Mutating an antibody Fv against an HMA domain-containing protein

The target was an HMA domain-containing protein from Bacteroidota: MTPIIEIFQTNVDSESIAQTILTEINNLFPELVVNFDLEDCDRILRLVTPSYDFVPKVSAILVDSGYQCEVLPDDISY

The starting Fv, numbered sequentially along each chain: VH: EVQLVQSGAEVKKPGASVKVSCKASGYTFTEDSMYWVRQAPGQGLEWIGEIVPYNGYTNFNEKFKSRATLTVDTSTSTAYLELSSLRSEDTAVYYCARGFYFEYWGQGTLVTVSS VL: DIQMTQSPSSLSASVGDRVTITCKASQNVYNYLAWFQQKPGKAPKGLIYSATTLESGVPSRFSGSGSGTDFTLTISSLQPEDFATYYCQQDRNLPITFGQGTKVEIK

Co-folded model of the target and the binder:
């Protein structure tokens, strides 16, 4: 299975918060490659994952910490 | 303003290695990812791989994985591509790029491999 | 690997012409599709990301359409500075892959 790229819109707006979140993700899921682009107006998080199963787990980390996290740009609506 | 400035052109023999540098300025180097892309003369674009500067995690095109090394030096805001066991088909312009949508590109580094 | 196939490989056109370039992915890439412009001796320049969204500073004569496997770049009225090679790129799956390019030449 080839790795998948997912892009999330977030409202994370500080580098220190972003680094905390990245550390949590890396500790829980060391197989994932993640980083933020906070200069982008959508405060995007890029995820490279071996499985779609990790997508909701990553978004839950942000949401449980009090931040918005929404898959972007996605045309999967059915 | 975001700038990516790459090292100068290289001429190498088959079997040698090359290390291309990409010095970044005008943004927070630890954010985003740094990509490496090459273009053989008269050919299209080929993604080599990517590196996340804050932890050094990488993803590679499997074609290059055994021969390519990506590193960063956060103290100098510089990314490096090293490609070993060079062959004549590795002759190309090598680009660094940043931004999740490849918004910013270096000027390119011509690597010529000839016997 | 996801193969990205552009059509045509080259075309000749006059200033003011409407130019259409297509890109077909070998599997569903959703809207994870970008278009780049490259002039000789220069690095590529981003035009469109997410299939339809113009990059900042890109003239409105450029537009993108499509989703899934079939995508189109349109230049509504070709200008002298638009003679270049155009590439599509998918970034849904690793490895990130590019189309072979479409060279737009002056007629």
């Amino acid at each position: 299975m080839t790795p998948i790229i997912e892009i999330f819109q977030t409202n994370v707006d500080s580098e220190s918060i972003a680094q905390t979140i990245l550390t949590e993700i890396n500790n829980l899921f060391p197989e994932l490659v993640v980083n933020f682009d906070l200069e982008d107006c959508d405060r995007i998080l890029r995820l490279v994952t071996p499985s779609y199963d990790f997508v909701p787990k990553v978004s839950a980390i942000l949401v449980d910490s009090g931040y918005q996290c929404e898959v972007l740009p996605d045309d999967i609506s059915y | 303003e975001v700038q990516l400035v790459q090292s100068g052109a290289e001429v190498k023999k088959p079997g040698a290695s090359v290390k291309v540098s990409c010095k970044a300025s005008g943004y927070t180097f630890t954010e985003d990812s740094m990509y490496w892309v090459r273009q053989a003369p008269g050919q299209g674009l080929e993604w080599i791989g990517e590196i996340v500067p804050y932890n050094g995690y990488t993803n590679f095109n499997e074609k290059f994985k055994s021969r390519a090394t990506l590193t960063v030096d956060t103290s100098t805001s510089t990314a490096y591509l090293e490609l070993s066991s060079l062959r004549s088909e590795d002759t190309a312009v090598y680009y660094c790029a940043r931004g999740f949508y490849f918004e910013y590109w270096g000027q390119g580094t011509l690597v010529t491999v000839s016997s | 690997d996801i193969q990205m196939t552009q059509s045509p490989s080259s075309l000749s056109a006059s200033v003011g012409d409407r130019v259409t370039i297509t890109c077909k992915a070998s599997q569903n890439v959703y809207n994870y599709l970008a278009w780049f412009q490259q002039k000789p001796g220069k690095a590529p320049k981003g035009l469109i990301y997410s299939a339809t969204t113009l990059e900042s500073g890109v003239p409105s004569r450029f537009s993108g359409s499509g989703s899934g496997t079939d995508f189109t770049l349109t230049i509504s009225s070709l200008q002298p500075e638009d003679f270049a090679t155009y590439y599509c790129q998918q970034d849904r799956n690793l490895p990130i892959t590019f189309g072979q390019g479409t060279k737009v030449e002056i007629k």

Every structure and binding effect described here was predicted by computation, and none was measured.

Trial 1. The first mutation was VL L94D. This CDR-L3 leucine packed against the target's Pro3, Ile5 and Val48 and shared a backbone hydrogen bond with Pro3. The prediction flagged a possible large loss of affinity, and the starting design remained the current lead. The variant could not be placed reliably on the target. A charged carboxylate was probably a poor fit for three nonpolar side chains.

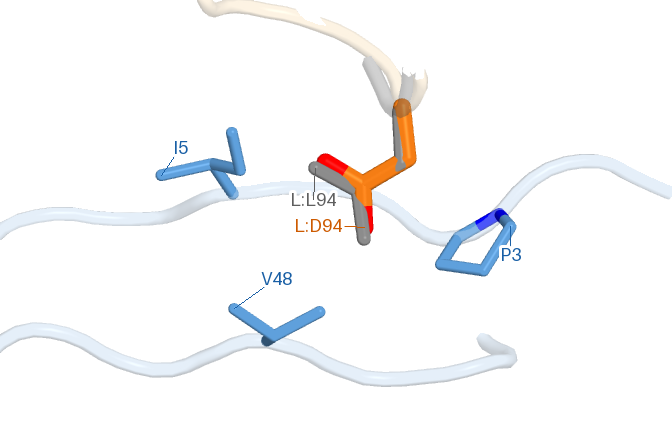
VL L94D laid onto the starting pose near Pro3, Ile5 and Val48, with the old side chain gray, the new one orange and target residues blue. Only one of the repeated predictions is pictured each time, with dashes for its possible hydrogen bonds; the discussion ignores those that don't recur across predictions.

Trial 2. Next came VH E31I in CDR-H1. The glutamate touched the target's Leu38 and hydrogen-bonded to its backbone, while lying near the acidic Glu15, Asp37 and Glu39. The variant showed improved predicted binding and became the current lead. Isoleucine packed against target Glu15, Ala18, Gln19, Leu22, Phe36 and Leu38, and took over a backbone hydrogen bond to Phe36 from VH Asp32. The mutation probably both relieved repulsion and filled a largely hydrophobic patch between helix and strand.

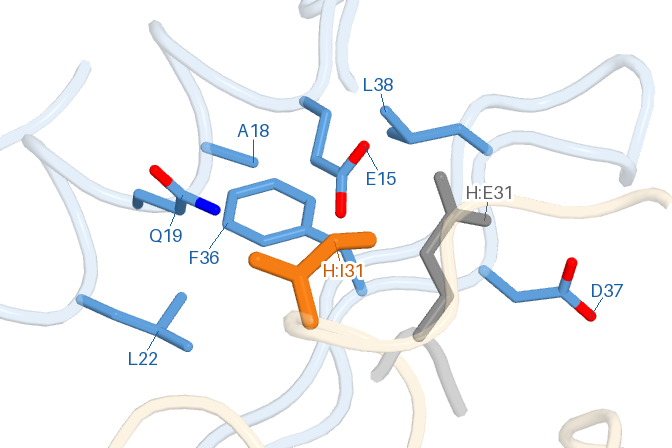
VH E31I with target Glu15, Ala18, Gln19, Leu22, Phe36 and Leu38.

Trial 3. VH S33T was paired with VL L94D. The serine hydrogen-bonded to target Asn35, and the leucine lay against Pro3, Ile5 and Val48. Compared with the current lead, modelled binding was judged far worse. Threonine preserved the serine's contacts, whereas aspartate held on to Pro3 but lost Ile5 and Val48. Given the first trial, L94D was the likely cause, leaving the effect of S33T unknown.

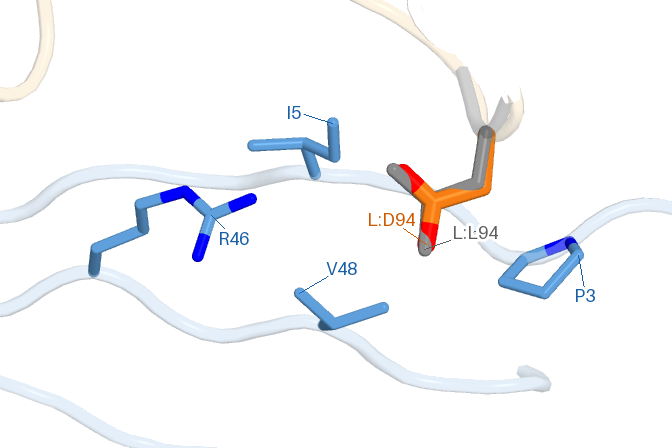
VL L94D with target Pro3, Ile5, Arg46 and Val48.

Trial 4. VL N31H replaced a CDR-L1 asparagine that rested on target Asp74. It was flagged for a possible loss of affinity and was dropped. Histidine moved over to Asp75 and formed a hydrogen bond there. That exchange of partners did not readily explain the result.

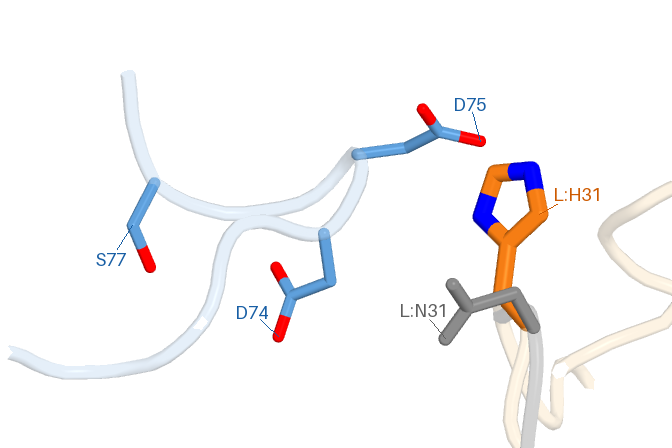
VL N31H with target Asp74, Asp75 and Ser77.

Trial 5. VH Y57A removed a CDR-H2 ring that packed on target Asn26 and Val33. The variant showed essentially unchanged predicted binding, so the current lead stood. Alanine still reached Val33, though not Asn26, which suggested that the ring contributed little.

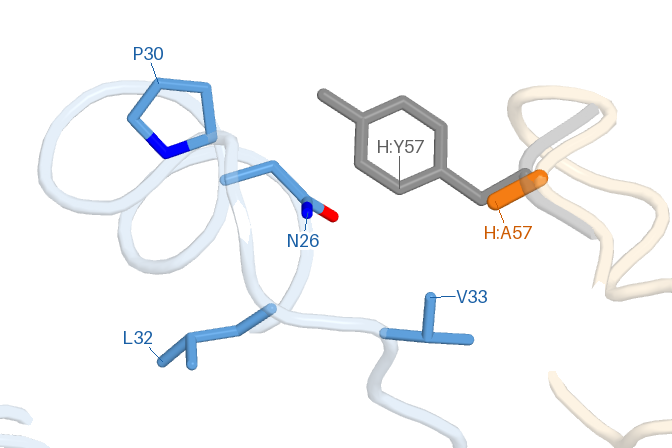
VH Y57A with target Asn26, Pro30, Leu32 and Val33.

Trial 6. VH D32N and VH Y35R came together. The aspartate hydrogen-bonded to target Asn35 and packed on Phe36 and the like-charged Asp37, while the tyrosine packed on and hydrogen-bonded to Arg46. Against the current lead, computed binding was judged worse. Asparagine kept the Asn35 bond but lost Phe36, and the new arginine put a positive charge beside target Arg46. That repulsion was a plausible cause, although neither mutation was tried alone.

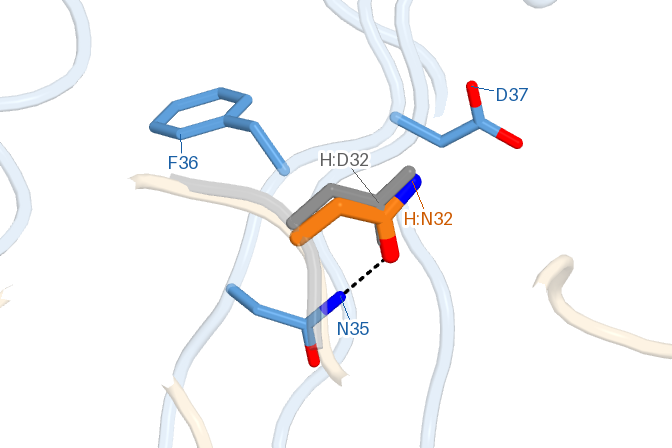
VH D32N with target Asn35, Phe36 and Asp37.

Trial 7. VL N93D changed a CDR-L3 asparagine that hydrogen-bonded to the backbone of target Pro3. The prediction flagged a possible drop in affinity, and the mutation was set aside. Aspartate merely rested on Thr2. Unlike an amide, a carboxylate cannot donate a hydrogen bond, which may have been what this site needed.

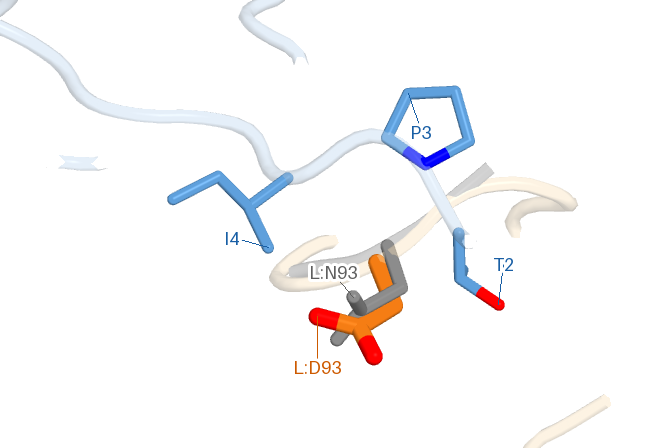
VL N93D with target Thr2, Pro3 and Ile4.

Trial 8. VH Y54F was combined with VL D91S. The tyrosine packed on Gln19 and Leu22 of the target's helix and hydrogen-bonded to Thr23; the aspartate only grazed Ile5. The variant showed better predicted binding, and both mutations entered the current lead. Phenylalanine stayed on Gln19 without the Thr23 bond, and serine remained at the fringe of Ile5. The contacts did not explain the gain. Shedding a charge near an acidic target might have helped, but neither mutation could be credited separately.

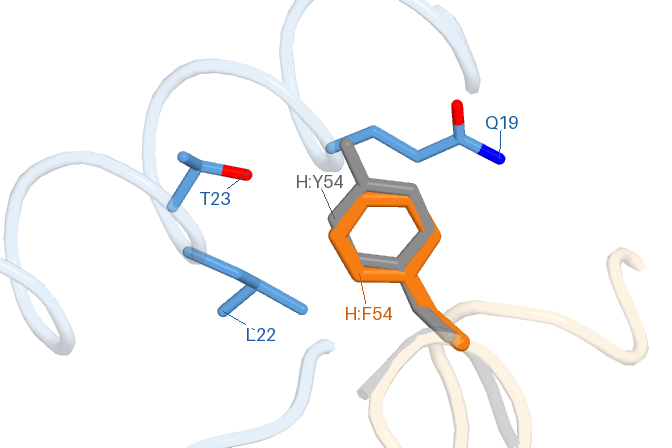
VH Y54F with target Gln19, Leu22 and Thr23.

Trial 9. VH T30H accompanied VH F100Y. The threonine hydrogen-bonded to target Glu15 and Gln19, and the CDR-H3 phenylalanine packed on Ile5, Ile7 and Arg46. Set against the current lead, predicted binding was judged weaker. Histidine lost both hydrogen bonds. Tyrosine traded Ile5 for Ile44 and gained a backbone hydrogen bond to Asp37. The lost bonds to the helix may have mattered most, though the two effects could not be separated.

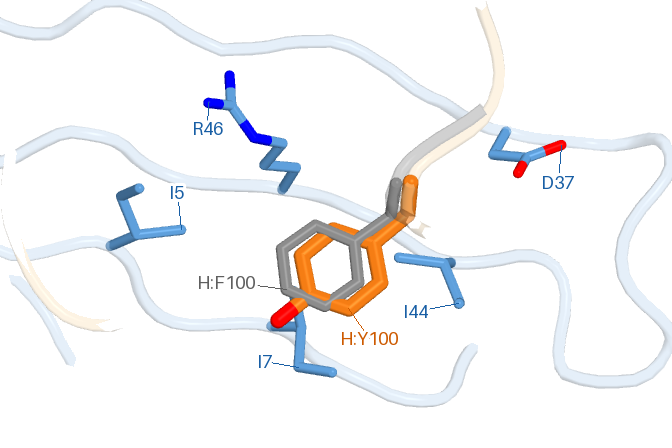
VH F100Y with target Ile5, Ile7, Asp37, Ile44 and Arg46.

Trial 10. VL Y30R replaced a CDR-L1 tyrosine lying on target Asp75. It was flagged as probably neutral for affinity and was not kept. Arginine formed salt bridges with target Glu6 and Asp74. At this presumably exposed edge, their value may have been offset by the water they displaced.

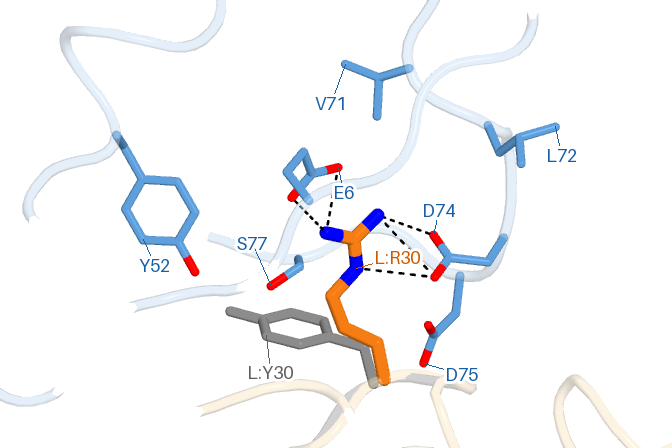
VL Y30R with target Glu6, Asp74 and Asp75.

Trial 11. VH F100W enlarged the ring that packed on target Ile5, Ile7 and Arg46. The variant showed improved modelled binding and became the current lead. Tryptophan packed on Ile7, Asp37, Asp40, Ile44 and Leu72, hydrogen-bonded to Asp40, and bonded through its backbone to Asp37. The indole probably suited this mixed site by offering both a broad nonpolar face and a hydrogen-bond donor. Tyrosine, in the ninth trial, had reached neither Asp40 nor Leu72.

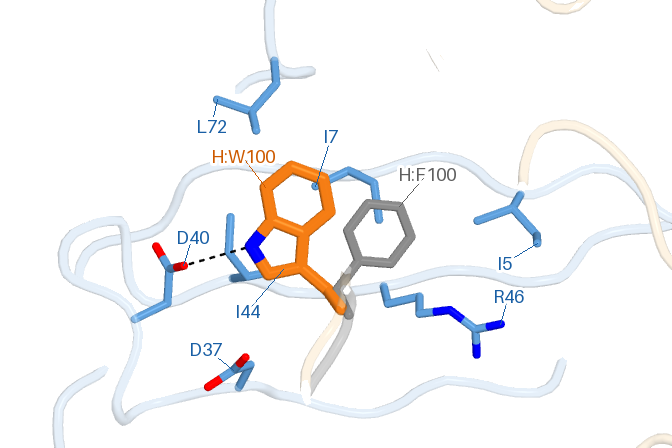
VH F100W with target Ile7, Asp37, Asp40, Ile44 and Leu72.

Trial 12. VH I31E and VH W100F restored two starting residues. The isoleucine occupied the target patch around Leu22, Phe36 and Leu38, and the tryptophan spanned Ile7, Asp40, Ile44 and Leu72. Beside the current lead, predicted binding was judged far worse. Glutamate again sat near the negative Glu15 and Glu39. Phenylalanine shifted toward Asn35, Phe36 and Arg46 and lost the Asp40 bond. This agreed with the predicted gains from isoleucine and tryptophan individually.

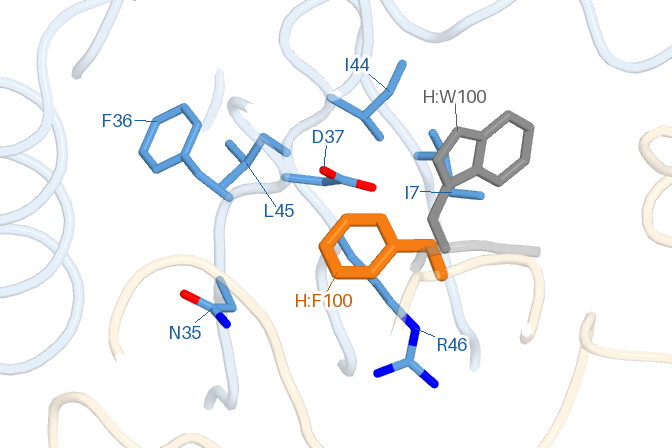
VH W100F with target Ile7, Asn35, Phe36, Asp37, Ile44 and Arg46.

Trial 13. VH Y101L altered a CDR-H3 tyrosine that just brushed target Asp40. The prediction flagged little or no change in affinity, and the current lead was retained. Leucine made no lasting contact with the target, so this side chain probably contributed little either way.

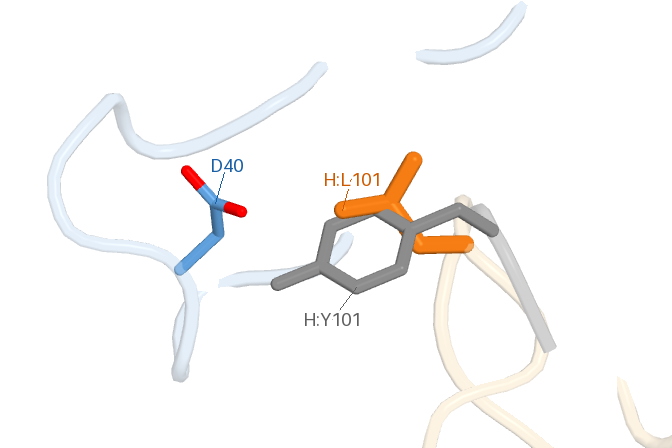
VH Y101L with target Asp40.

Trial 14. VH D32K reversed the charge of an aspartate that hydrogen-bonded to target Asn35, packed on Phe36 and Asp37, and lay near Glu39. The variant showed greatly reduced predicted binding. Lysine formed salt bridges with Asp37 and Glu39 but lost Asn35 and Phe36. VH Arg98 also lost its salt bridge to Asp37, and VH Tyr35 its hydrogen bond to Arg46. The aspartate seemed to support a local network worth more than the new charge pairs.

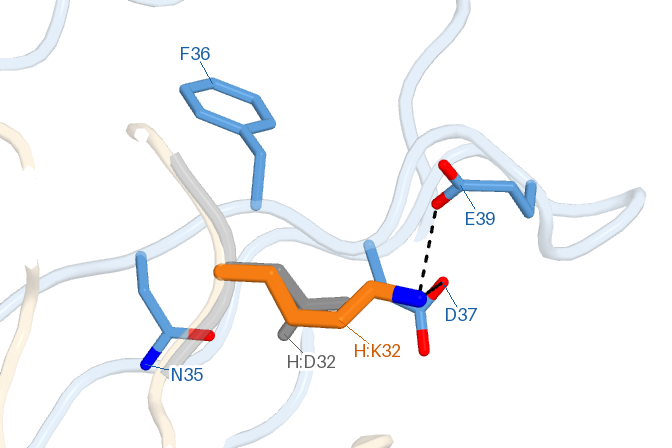
VH D32K with target Asn35, Phe36, Asp37 and Glu39.

Trial 15. VH G99R was paired with VL L94H. The glycine lightly touched target Asp37, and the leucine sat on Pro3, Ile5 and Val48. Relative to the current lead, computed binding was judged much worse. Arginine formed a salt bridge with Asp37, while histidine kept the leucine's contacts and added a hydrogen bond to Arg46. VH Trp100, however, lost its hold on Asp37. Crowding in CDR-H3 or a polar ring on a nonpolar patch could each have been responsible.

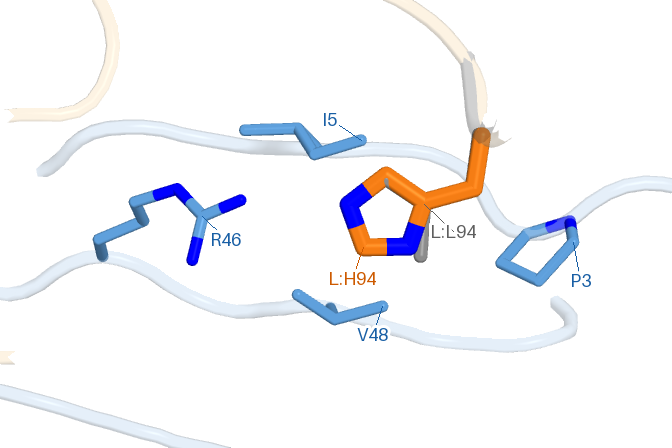
VL L94H with target Pro3, Ile5, Arg46 and Val48.

Trial 16. VH S33F replaced the serine that packed on and hydrogen-bonded to target Asn35. It was flagged for a possible large loss of affinity and was not kept. Phenylalanine packed on Asn35 and Arg46 without the hydrogen bond, and VH Tyr27 and Thr28 lost contact with Glu39. The ring probably displaced CDR-H1 from a spot where the smaller threonine had fitted.

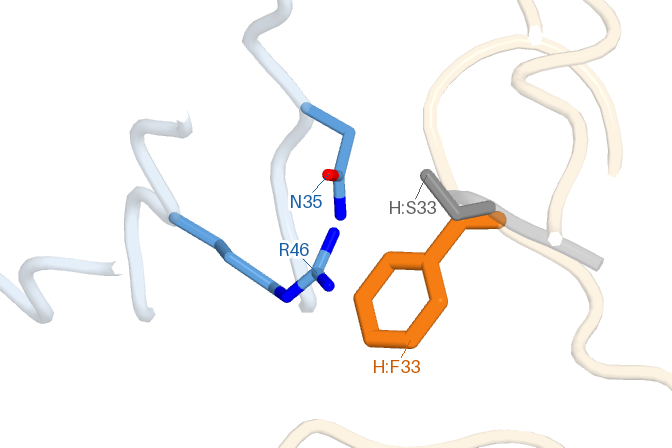
VH S33F with target Asn35 and Arg46.

The best design overall came from the eleventh trial and carried VH E31I, Y54F and F100W with VL D91S. It was predicted to bind far better than the starting Fv, with a confidently modelled interface.

Its sequence was: VH: EVQLVQSGAEVKKPGASVKVSCKASGYTFTIDSMYWVRQAPGQGLEWIGEIVPFNGYTNFNEKFKSRATLTVDTSTSTAYLELSSLRSEDTAVYYCARGWYFEYWGQGTLVTVSS VL: DIQMTQSPSSLSASVGDRVTITCKASQNVYNYLAWFQQKPGKAPKGLIYSATTLESGVPSRFSGSGSGTDFTLTISSLQPEDFATYYCQQSRNLPITFGQGTKVEIK

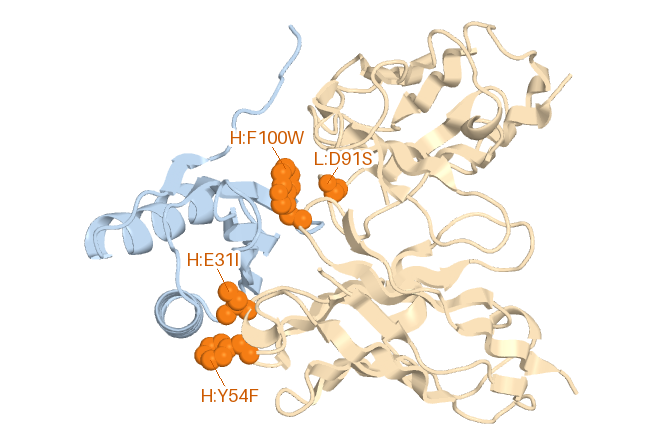
The final complex, with the target pale blue, the Fv pale orange and side chains differing from the start as orange spheres.

What did this target want? The predictions favored hydrophobic side chains at three sites: isoleucine at VH 31 against target Leu22, Phe36 and Leu38; tryptophan at VH 100 between Ile7, Ile44, Leu72 and Asp40; and leucine at VL 94 on Pro3, Ile5 and Val48. Around these, they favored keeping compact hydrogen-bonding residues, namely VH Thr30 for the target's helix, VH Asp32 and Ser33 for Asn35, and VL Asn93 for the N-terminus. Target Arg46 stayed paired with VH Tyr35 and Glu50. VH Phe54 and VL Ser91 were favored as a pair, while VH 57, VH 101 and VL 30 tolerated the mutations tried.

The predictions argued against acidic residues at VH 31, VL 93 and VL 94, bulk at VH 33, histidine at VL 31, and probably positive charge beside target Arg46. Although the target was acidic, no variant that added lysine or arginine improved predicted binding. The models favored filling its hydrophobic patches while preserving the hydrogen bonds around them.